Biochemist: The target is acyl carrier protein from Sphingomonadaceae: MTPADRTRRILREHLGVDAEQLTDDAHLADDLGADSLDPVELALAVEDEFSITVTDDETAACTTVGDWIKLVEGRVG

The starting binder is a nanobody: QVKLQESGGGLVQPGESLTLSCAVSVRLSNINDLGWYRQAPGKQREMVASISYDGDTNYLDSVKGRFTVSRDNTKNTVKLQMNSLKPEDTAIYYCNAIKRRRFGPRDYWGQGTQVTVSS

Here is the predicted structure of the unmutated complex.
């Protein structure tokens, strides 16, 4: 699976949404129902999945599915 | 965040009917359980009706046969049809959603809509 596909799986499982909702422009809070705890929990999940480190500022900047995918892709090459 | 907005409350006479509606900001397929609670002055909030993802319903005994909960997945709405209203049904009615997350379920509540049945 590509890093993008693995990131979408993490988002789907964590947020409890349907796979087709995970378009790049989908807004985590407004479209997918994410709350204030979700960025922290997602950061831990992606760090574990990809063996990477992300900062609170980087995760706070991720408001869409595409933002999360780009963050992961930039770290895993 | 899941946002819920109730409407349809009001003042009615005993025996009349009301339909409460709740607009949900996300797809209902993303929600595990939807329902209606009510709170009368000086009483604890109590579950009135619930509907699960699979369509299973549960009702408070005192409203069985009079109230019907339903949902419309295309309109992202949950409704409570209240028939044969009694003064004891007077309360603020709240829409509730339970969404399962990886680390446990989370509850979301609307601001409530007042239902008053005159005595």
């Amino acid at each position: 699976m590509t890093p993008a596909d693995r990131t979408r799986r993490i988002l789907r499982e964590h947020l409890g949404v349907d796979a087709e909702q995970l378009t790049d422009d989908a807004h985590l809070a407004d479209d997918l129902g994410a709350d204030s705890l979700d960025p922290v929990e997602l950061a831990l999940a992606v760090e574990d999945e990809f063996s990477i480190t992300v900062t609170d500022d980087e995760t706070a900047a991720c408001t869409t599915v595409g933002d999360w995918i780009k963050l992961v892709e930039g770290r895993v090459g | 965040q899941v946002k819920l907005q109730e409407s349809g409350g009001g003042l009615v006479q005993p025996g009349e009917s009301l339909t409460l509606s709740c607009a949900v900001s996300v797809r209902l397929s993303n929600i595990n359980d939807l329902g209606w609670y009510r709170q009368a002055p000086g009483k604890q909030r109590e579950m009135v009706a619930s509907i699960s993802y699979d369509g299973d319903t549960n009702y408070l005994d005192s409203v069985k046969g009079r109230f019907t909960v339903s949902r419309d997945n295309t309109k992202n709405t949950v409704k409570l049809q209240m028939n044969s209203l009694k003064p004891e049904d007077t309360a603020i009615y709240y829409c509730n959603a339970i969404k399962r997350r990886r680390f446990g379920p989370r509850d979301y509540w609307g601001q409530g809509t007042q239902v008053t049945v005159s005595s």

Where do they meet?

Structural biologist: At an acidic stretch of target helices and loops between Glu13 and Glu41, approached mainly by the binder's CDR1 and CDR3 loops. Numbering is sequential along each chain, with no antibody scheme. All structures and binding effects here come from computation rather than measurement.

Biochemist: Is the binder worse after S29W and F103Y?

Structural biologist: Yes, it is predicted to bind far worse. Originally, binder Ser29 hydrogen-bonds to target Asp18, and Phe103 rests against target Glu41. Both replacements add bulk and may crowd the site, but the variant has no reliable pose to confirm that.

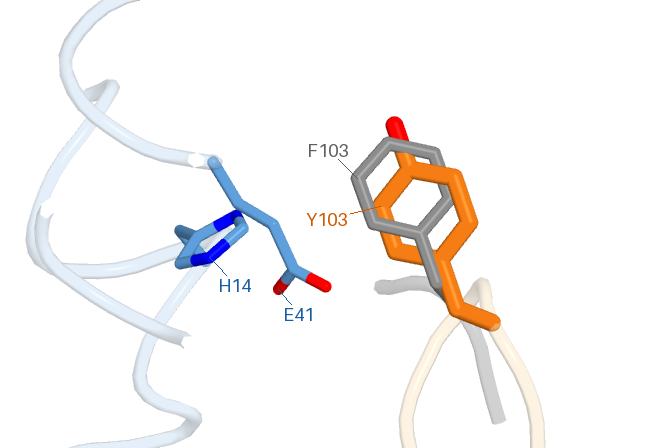
F103Y overlaid on the earlier pose near target His14 and Glu41, with the old side chain gray, the new orange and target residues blue. The close-ups each come from a single predicted structure, whose polar contacts are dashed; the description keeps to bonds found in a majority of the models.

Biochemist: Can V26A with K99R be regarded as beneficial?

Structural biologist: No, the pair is modelled as highly detrimental. Binder Val26 only grazes the target, whereas Lys99 hydrogen-bonds to the backbone of target Leu15 and Gly16. Arginine keeps the charge, but its broad tip may fit poorly there. The new contacts are uncertain.

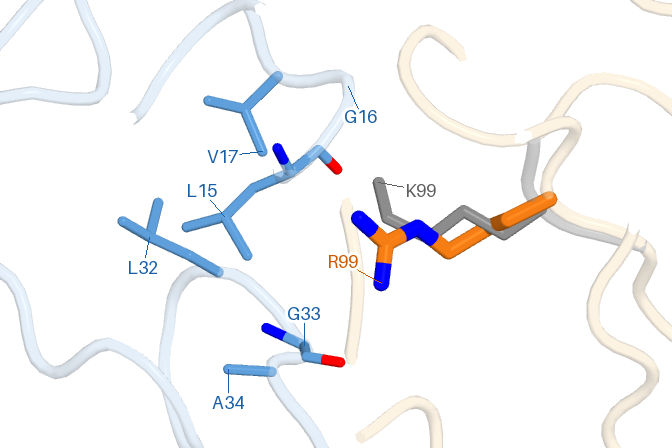
K99R overlaid on the earlier pose near target Leu15, Gly16 and Leu32.

Biochemist: Would ordering N58T, R102Y and F103R give me a better binder?

Structural biologist: No, expect a far worse one, with no dependable pose. Binder Asn58 has no steady contact, while Arg102 and Phe103 lie against target His14 and Glu41 respectively. Shifting the positive charge along CDR3 may disturb that fit.

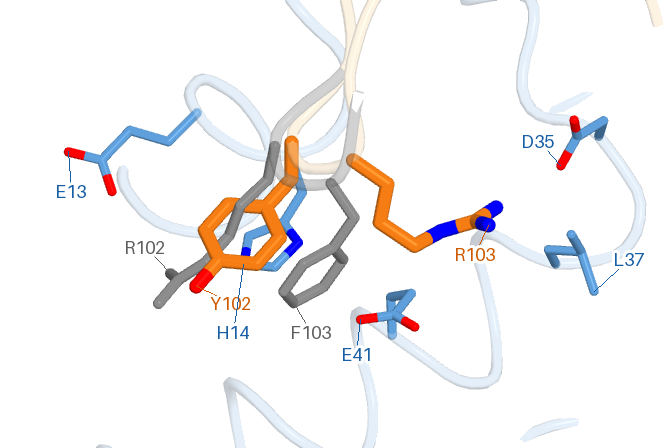
R102Y and F103R near target Glu13, His14 and Glu41.

Biochemist: Would N30W with K99Y bind any differently?

Structural biologist: Yes, far more weakly in the prediction. Binder Asn30 touches target Val17 and hydrogen-bonds to target Gln21. Tryptophan may be too large there, and tyrosine removes the Lys99 amine that bonds to the target backbone. Neither ring can be placed with confidence.

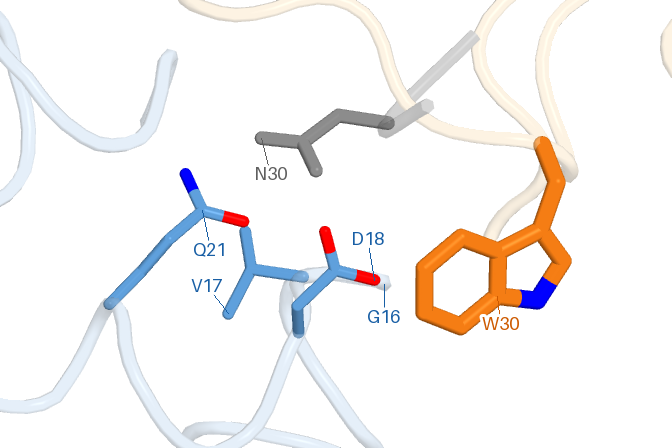
N30W overlaid on the earlier pose near target Val17 and Gln21.

Biochemist: Does the N30H, K99M, R106K variant outperform the start?

Structural biologist: No, it is predicted to underperform badly, and its pose is unresolved. Binder Arg106 forms salt bridges with target Asp35, Asp38 and Glu41, a cluster lysine may struggle to span. Methionine also removes Lys99's charge, and histidine's effect can't be separated from these.

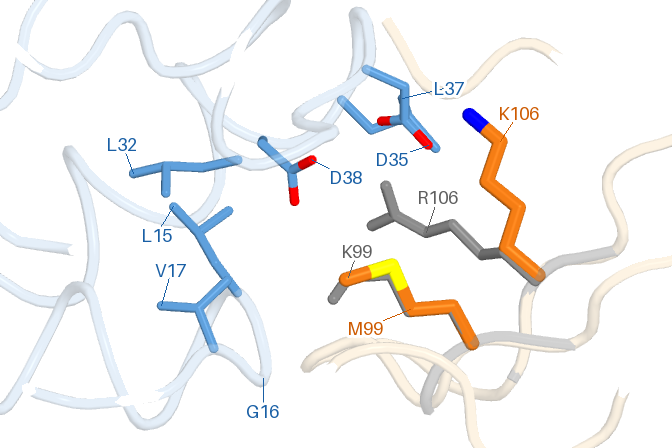
R106K and K99M overlaid on the earlier pose near target Leu15, Asp35 and Asp38.

Biochemist: Is binding worse after R27K, R101N and Y108K?

Structural biologist: Yes, computed binding is worse. Binder Arg27 pairs with target Glu20, and Tyr108 hydrogen-bonds to target Asp35. Binder Arg101 reaches target Asp38 and the backbone of Leu15 and Gly33. Short, neutral asparagine probably can't do the same, though no trustworthy pose emerges.

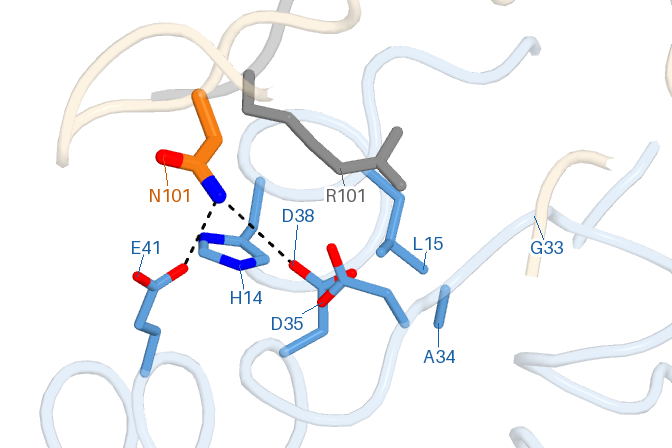
R101N near target Leu15, Gly33 and Asp38.

Biochemist: Are Y53R and F103T beneficial together?

Structural biologist: Yes, they are predicted to help, making this the best design so far. Binder Thr103 still rests on target Glu41, and its hydroxyl adds a hydrogen bond to it that phenylalanine cannot make. Binder position 53 has no steady contact either way, but arginine may help by complementing the target's negative charge. Both changes carry forward.

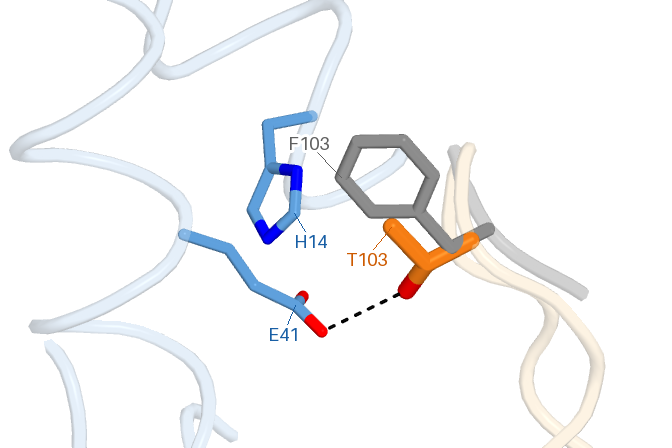
F103T near target His14 and Glu41.

Biochemist: Would adding N30V give me a better binder than I have now?

Structural biologist: Yes, a better one by prediction, and it is kept. Binder Val30 gives up the hydrogen bond to target Gln21 but touches target Leu32 as well as Val17, suggesting that a compact hydrophobic group suits this patch.

Elsewhere, binder Lys99 and Arg102 gain hydrogen bonds to the backbone of target Leu32 and His14 respectively. Binder Arg27 loses its salt bridges to target Asp18 and Glu20, and Gln1 loses a backbone bond to target Ala29.

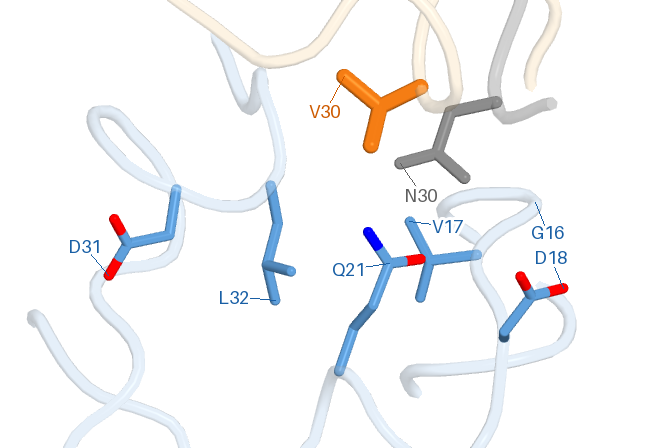
N30V near target Val17, Gln21 and Leu32.

Biochemist: Would R53Y with R102L alter binding?

Structural biologist: Yes, modelled binding is far weaker. Binder Leu102 keeps the backbone hydrogen bond with target His14 and leans against that residue, but loses arginine's salt bridge to target Glu13. Both changes remove a positive charge, so either could reduce attraction to this acidic protein.

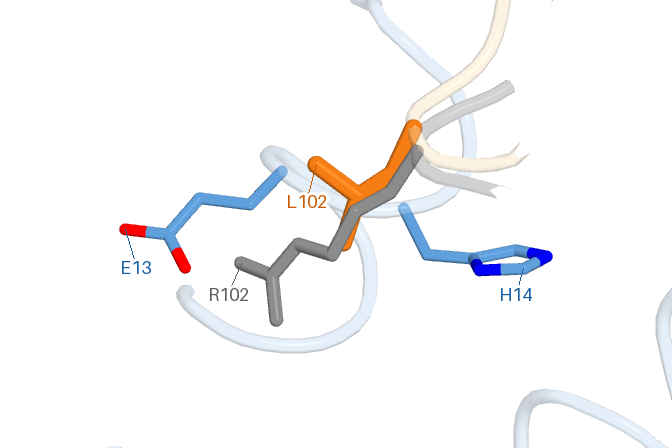
R102L near target Glu13 and His14.

Biochemist: Is it correct that V26I with T103G outperforms the best design so far?

Structural biologist: No, it is predicted to fall far short, without a settled pose. Binder Val26 merely brushes target Ala29, Asp30 and Gly33. Glycine removes the Thr103 side chain that bonds to target Glu41 and may loosen CDR3, though the larger isoleucine could also contribute.

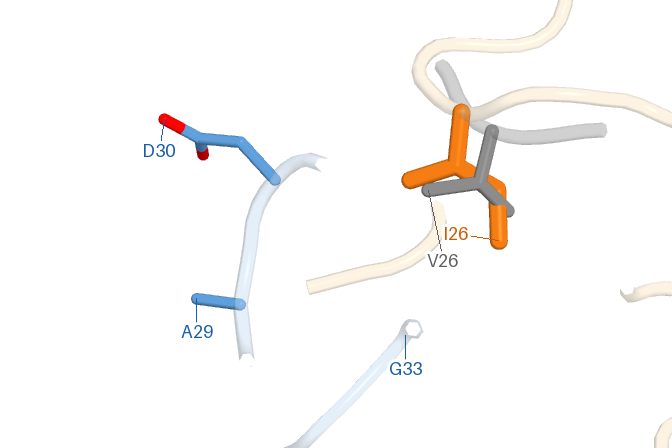
V26I near target Ala29, Asp30 and Gly33.

Biochemist: Is the binder worse after R27T and T103F?

Structural biologist: Yes, far worse in the model, and its placement is uncertain. Binder Arg27 has no steady contact by now, although its charge may matter at a distance. Restoring Phe103 removes the hydroxyl that bonds to target Glu41, a plausible cost.

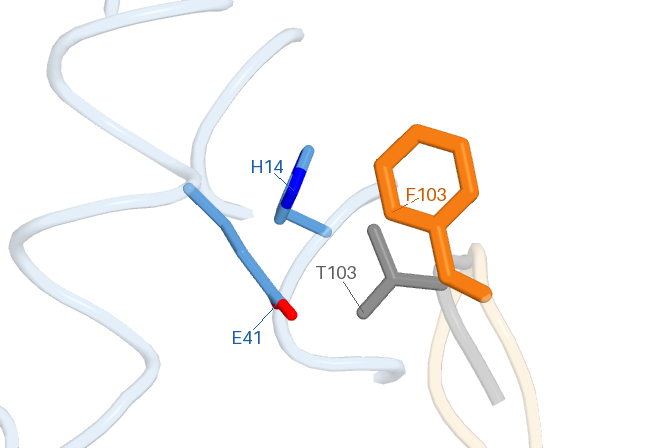
T103F near target His14 and Glu41.

Biochemist: Can R102K with D107N be considered beneficial?

Structural biologist: Yes, the prediction improves, and both are kept. Binder Lys102 preserves the salt bridge to target Glu13 and the backbone bond with target His14. Binder position 107 makes no steady contact before or after. The contacts don't explain the gain, but removing an acidic side chain may ease repulsion.

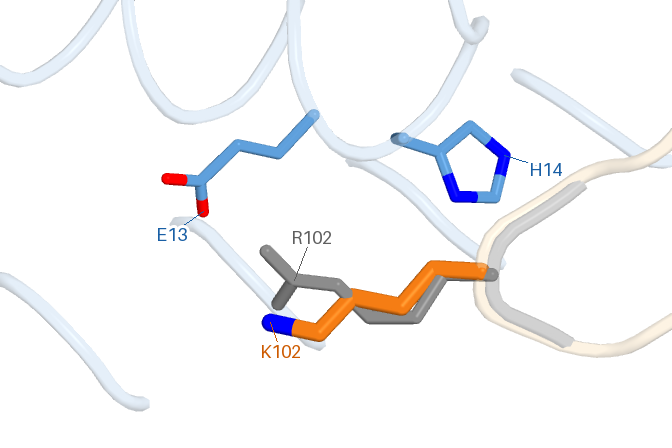
R102K near target Glu13 and His14.

Biochemist: Would ordering S29T, R100P and R101P get me a better binder?

Structural biologist: No, expect a far worse one. Binder Ser29 now hydrogen-bonds to target Gln21, Arg100 only skims the surface, and Arg101 forms salt bridges with target Asp35 and Asp38. The prolines remove two positive charges and restrict the backbone, possibly distorting CDR3. No convincing pose remains.

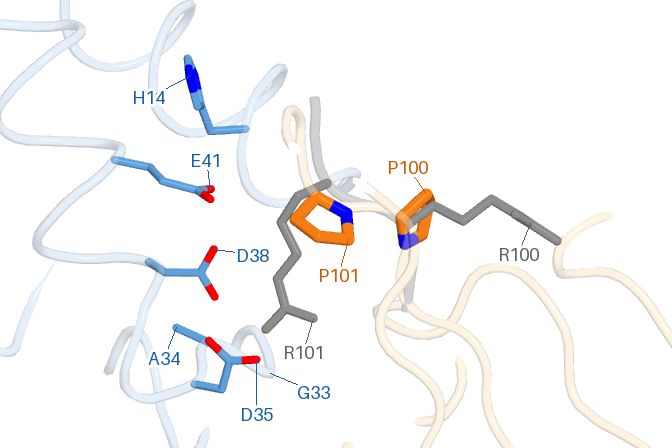
R101P and R100P near target His14, Asp35 and Asp38.

Biochemist: Would R27K, D56S and I98E leave it binding any differently?

Structural biologist: Yes, it is predicted to bind more strongly, so all three carry forward. None of these binder positions contacts the target steadily, before or after. Binder Thr103 gains packing against target His14, perhaps through a loop adjustment, but the cause of the improvement is unclear.

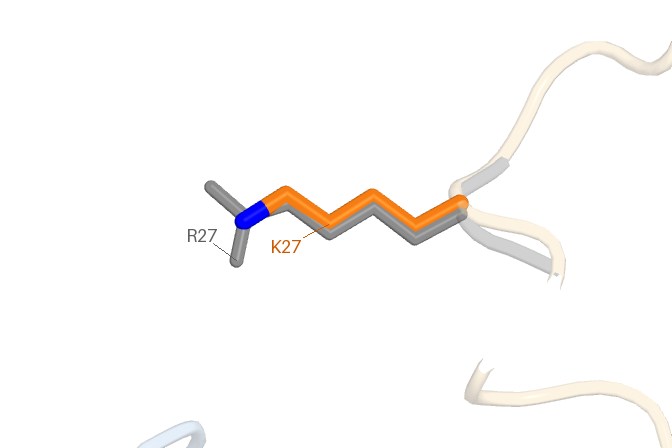
R27K, with no target residue close enough to draw.

Biochemist: Does R106L with Y108K outperform that design?

Structural biologist: No, its computed binding is far poorer. Leucine cannot replace binder Arg106's salt bridges to target Asp35, Asp38 and Glu41. The binder also loses the Tyr108 ring and hydroxyl that meet target Asp35. The new lysine apparently doesn't compensate, though its contacts are unresolved.

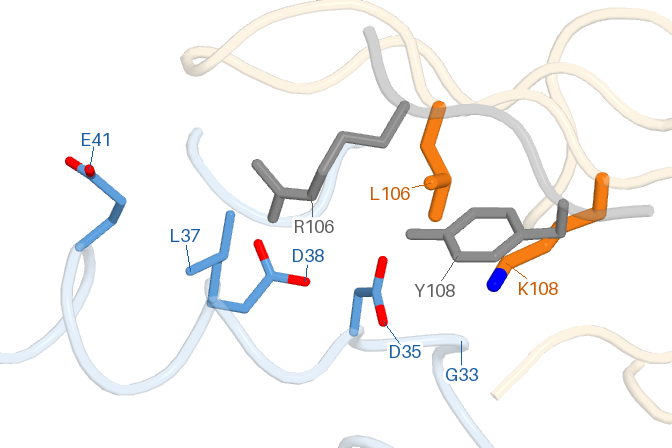
R106L and Y108K near target Asp35, Asp38 and Glu41.

Biochemist: Is binding worse after S29T and R106F?

Structural biologist: Yes, it is predicted to be far worse, with no reliable pose. Phenylalanine might cover target Leu37 as binder Arg106 does, but offers no charge to the surrounding acids. Threonine keeps binder Ser29's hydroxyl, though its extra methyl could disturb the bond to target Gln21.

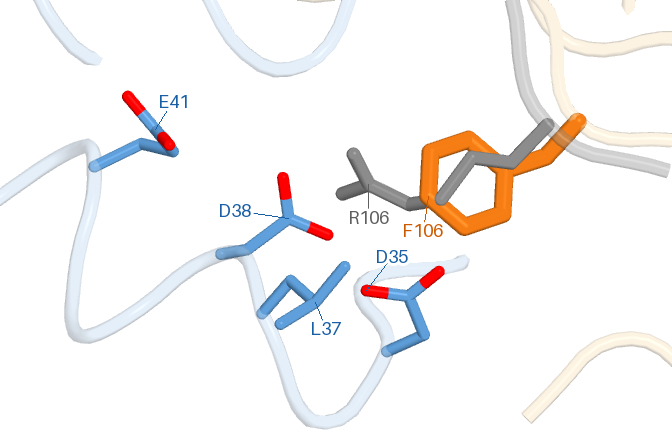
R106F near target Asp35, Leu37, Asp38 and Glu41.

Biochemist: Are T103S and R106K beneficial for engaging the target?

Structural biologist: No, they are modelled as strongly detrimental despite keeping a hydroxyl and a positive charge. Serine may lose binder Thr103's packing against target His14 and Glu41, while lysine lacks arginine's broad, forked tip for engaging several acids. Shape seems to matter, but the pose is uncertain and either change could be responsible.

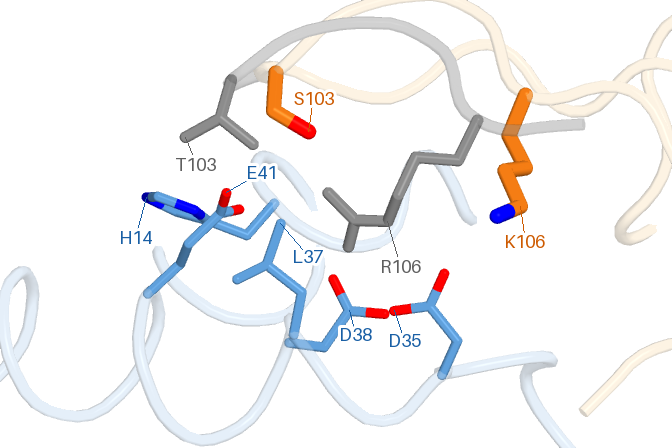
R106K and T103S near target His14, Asp35, Asp38 and Glu41.

Biochemist: Which design is best overall?

Structural biologist: The one carrying R27K, N30V, Y53R, D56S, I98E, R102K, F103T and D107N. It is predicted to bind far better than the start, with a confidently modelled interface.

Its sequence is: QVKLQESGGGLVQPGESLTLSCAVSVKLSVINDLGWYRQAPGKQREMVASISRDGSTNYLDSVKGRFTVSRDNTKNTVKLQMNSLKPEDTAIYYCNAEKRRKTGPRNYWGQGTQVTVSS

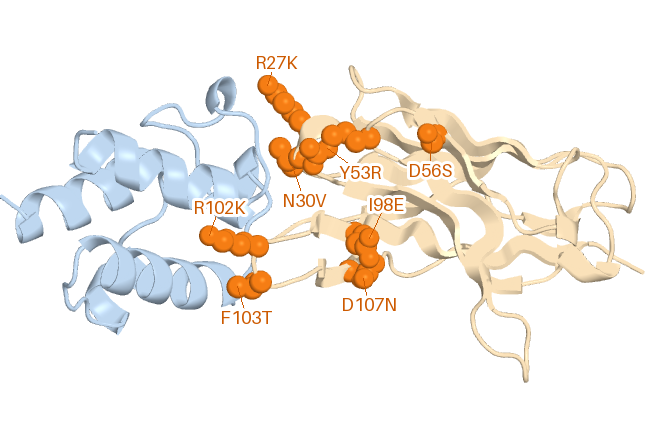
The final complex, with the target pale blue, the binder pale orange and side chains that differ from the start as orange spheres.

Biochemist: What does this target want from a binder?

Structural biologist: The predictions favor a positively charged CDR3. Binder Arg101 and Arg106 share target Asp35 and Asp38, with Arg106 also reaching target Glu41. Binder Lys99 bonds to the target backbone, and lysine or arginine at 102 meets target Glu13.

Around those charges, they favor a compact hydrophobic Val30 against target Val17 and Leu32, and hydroxyl groups on binder Ser29, Thr103 and Tyr108 for target Gln21, Glu41 and Asp35 respectively.

They argue against bulky aromatics at binder positions 29 and 30, prolines at 100 and 101, removing CDR3's positive charges, and even conservative swaps at 99, 103 and 106. Only N30V is assessed alone, so the other preferences are inferred from combined changes and modelled contacts.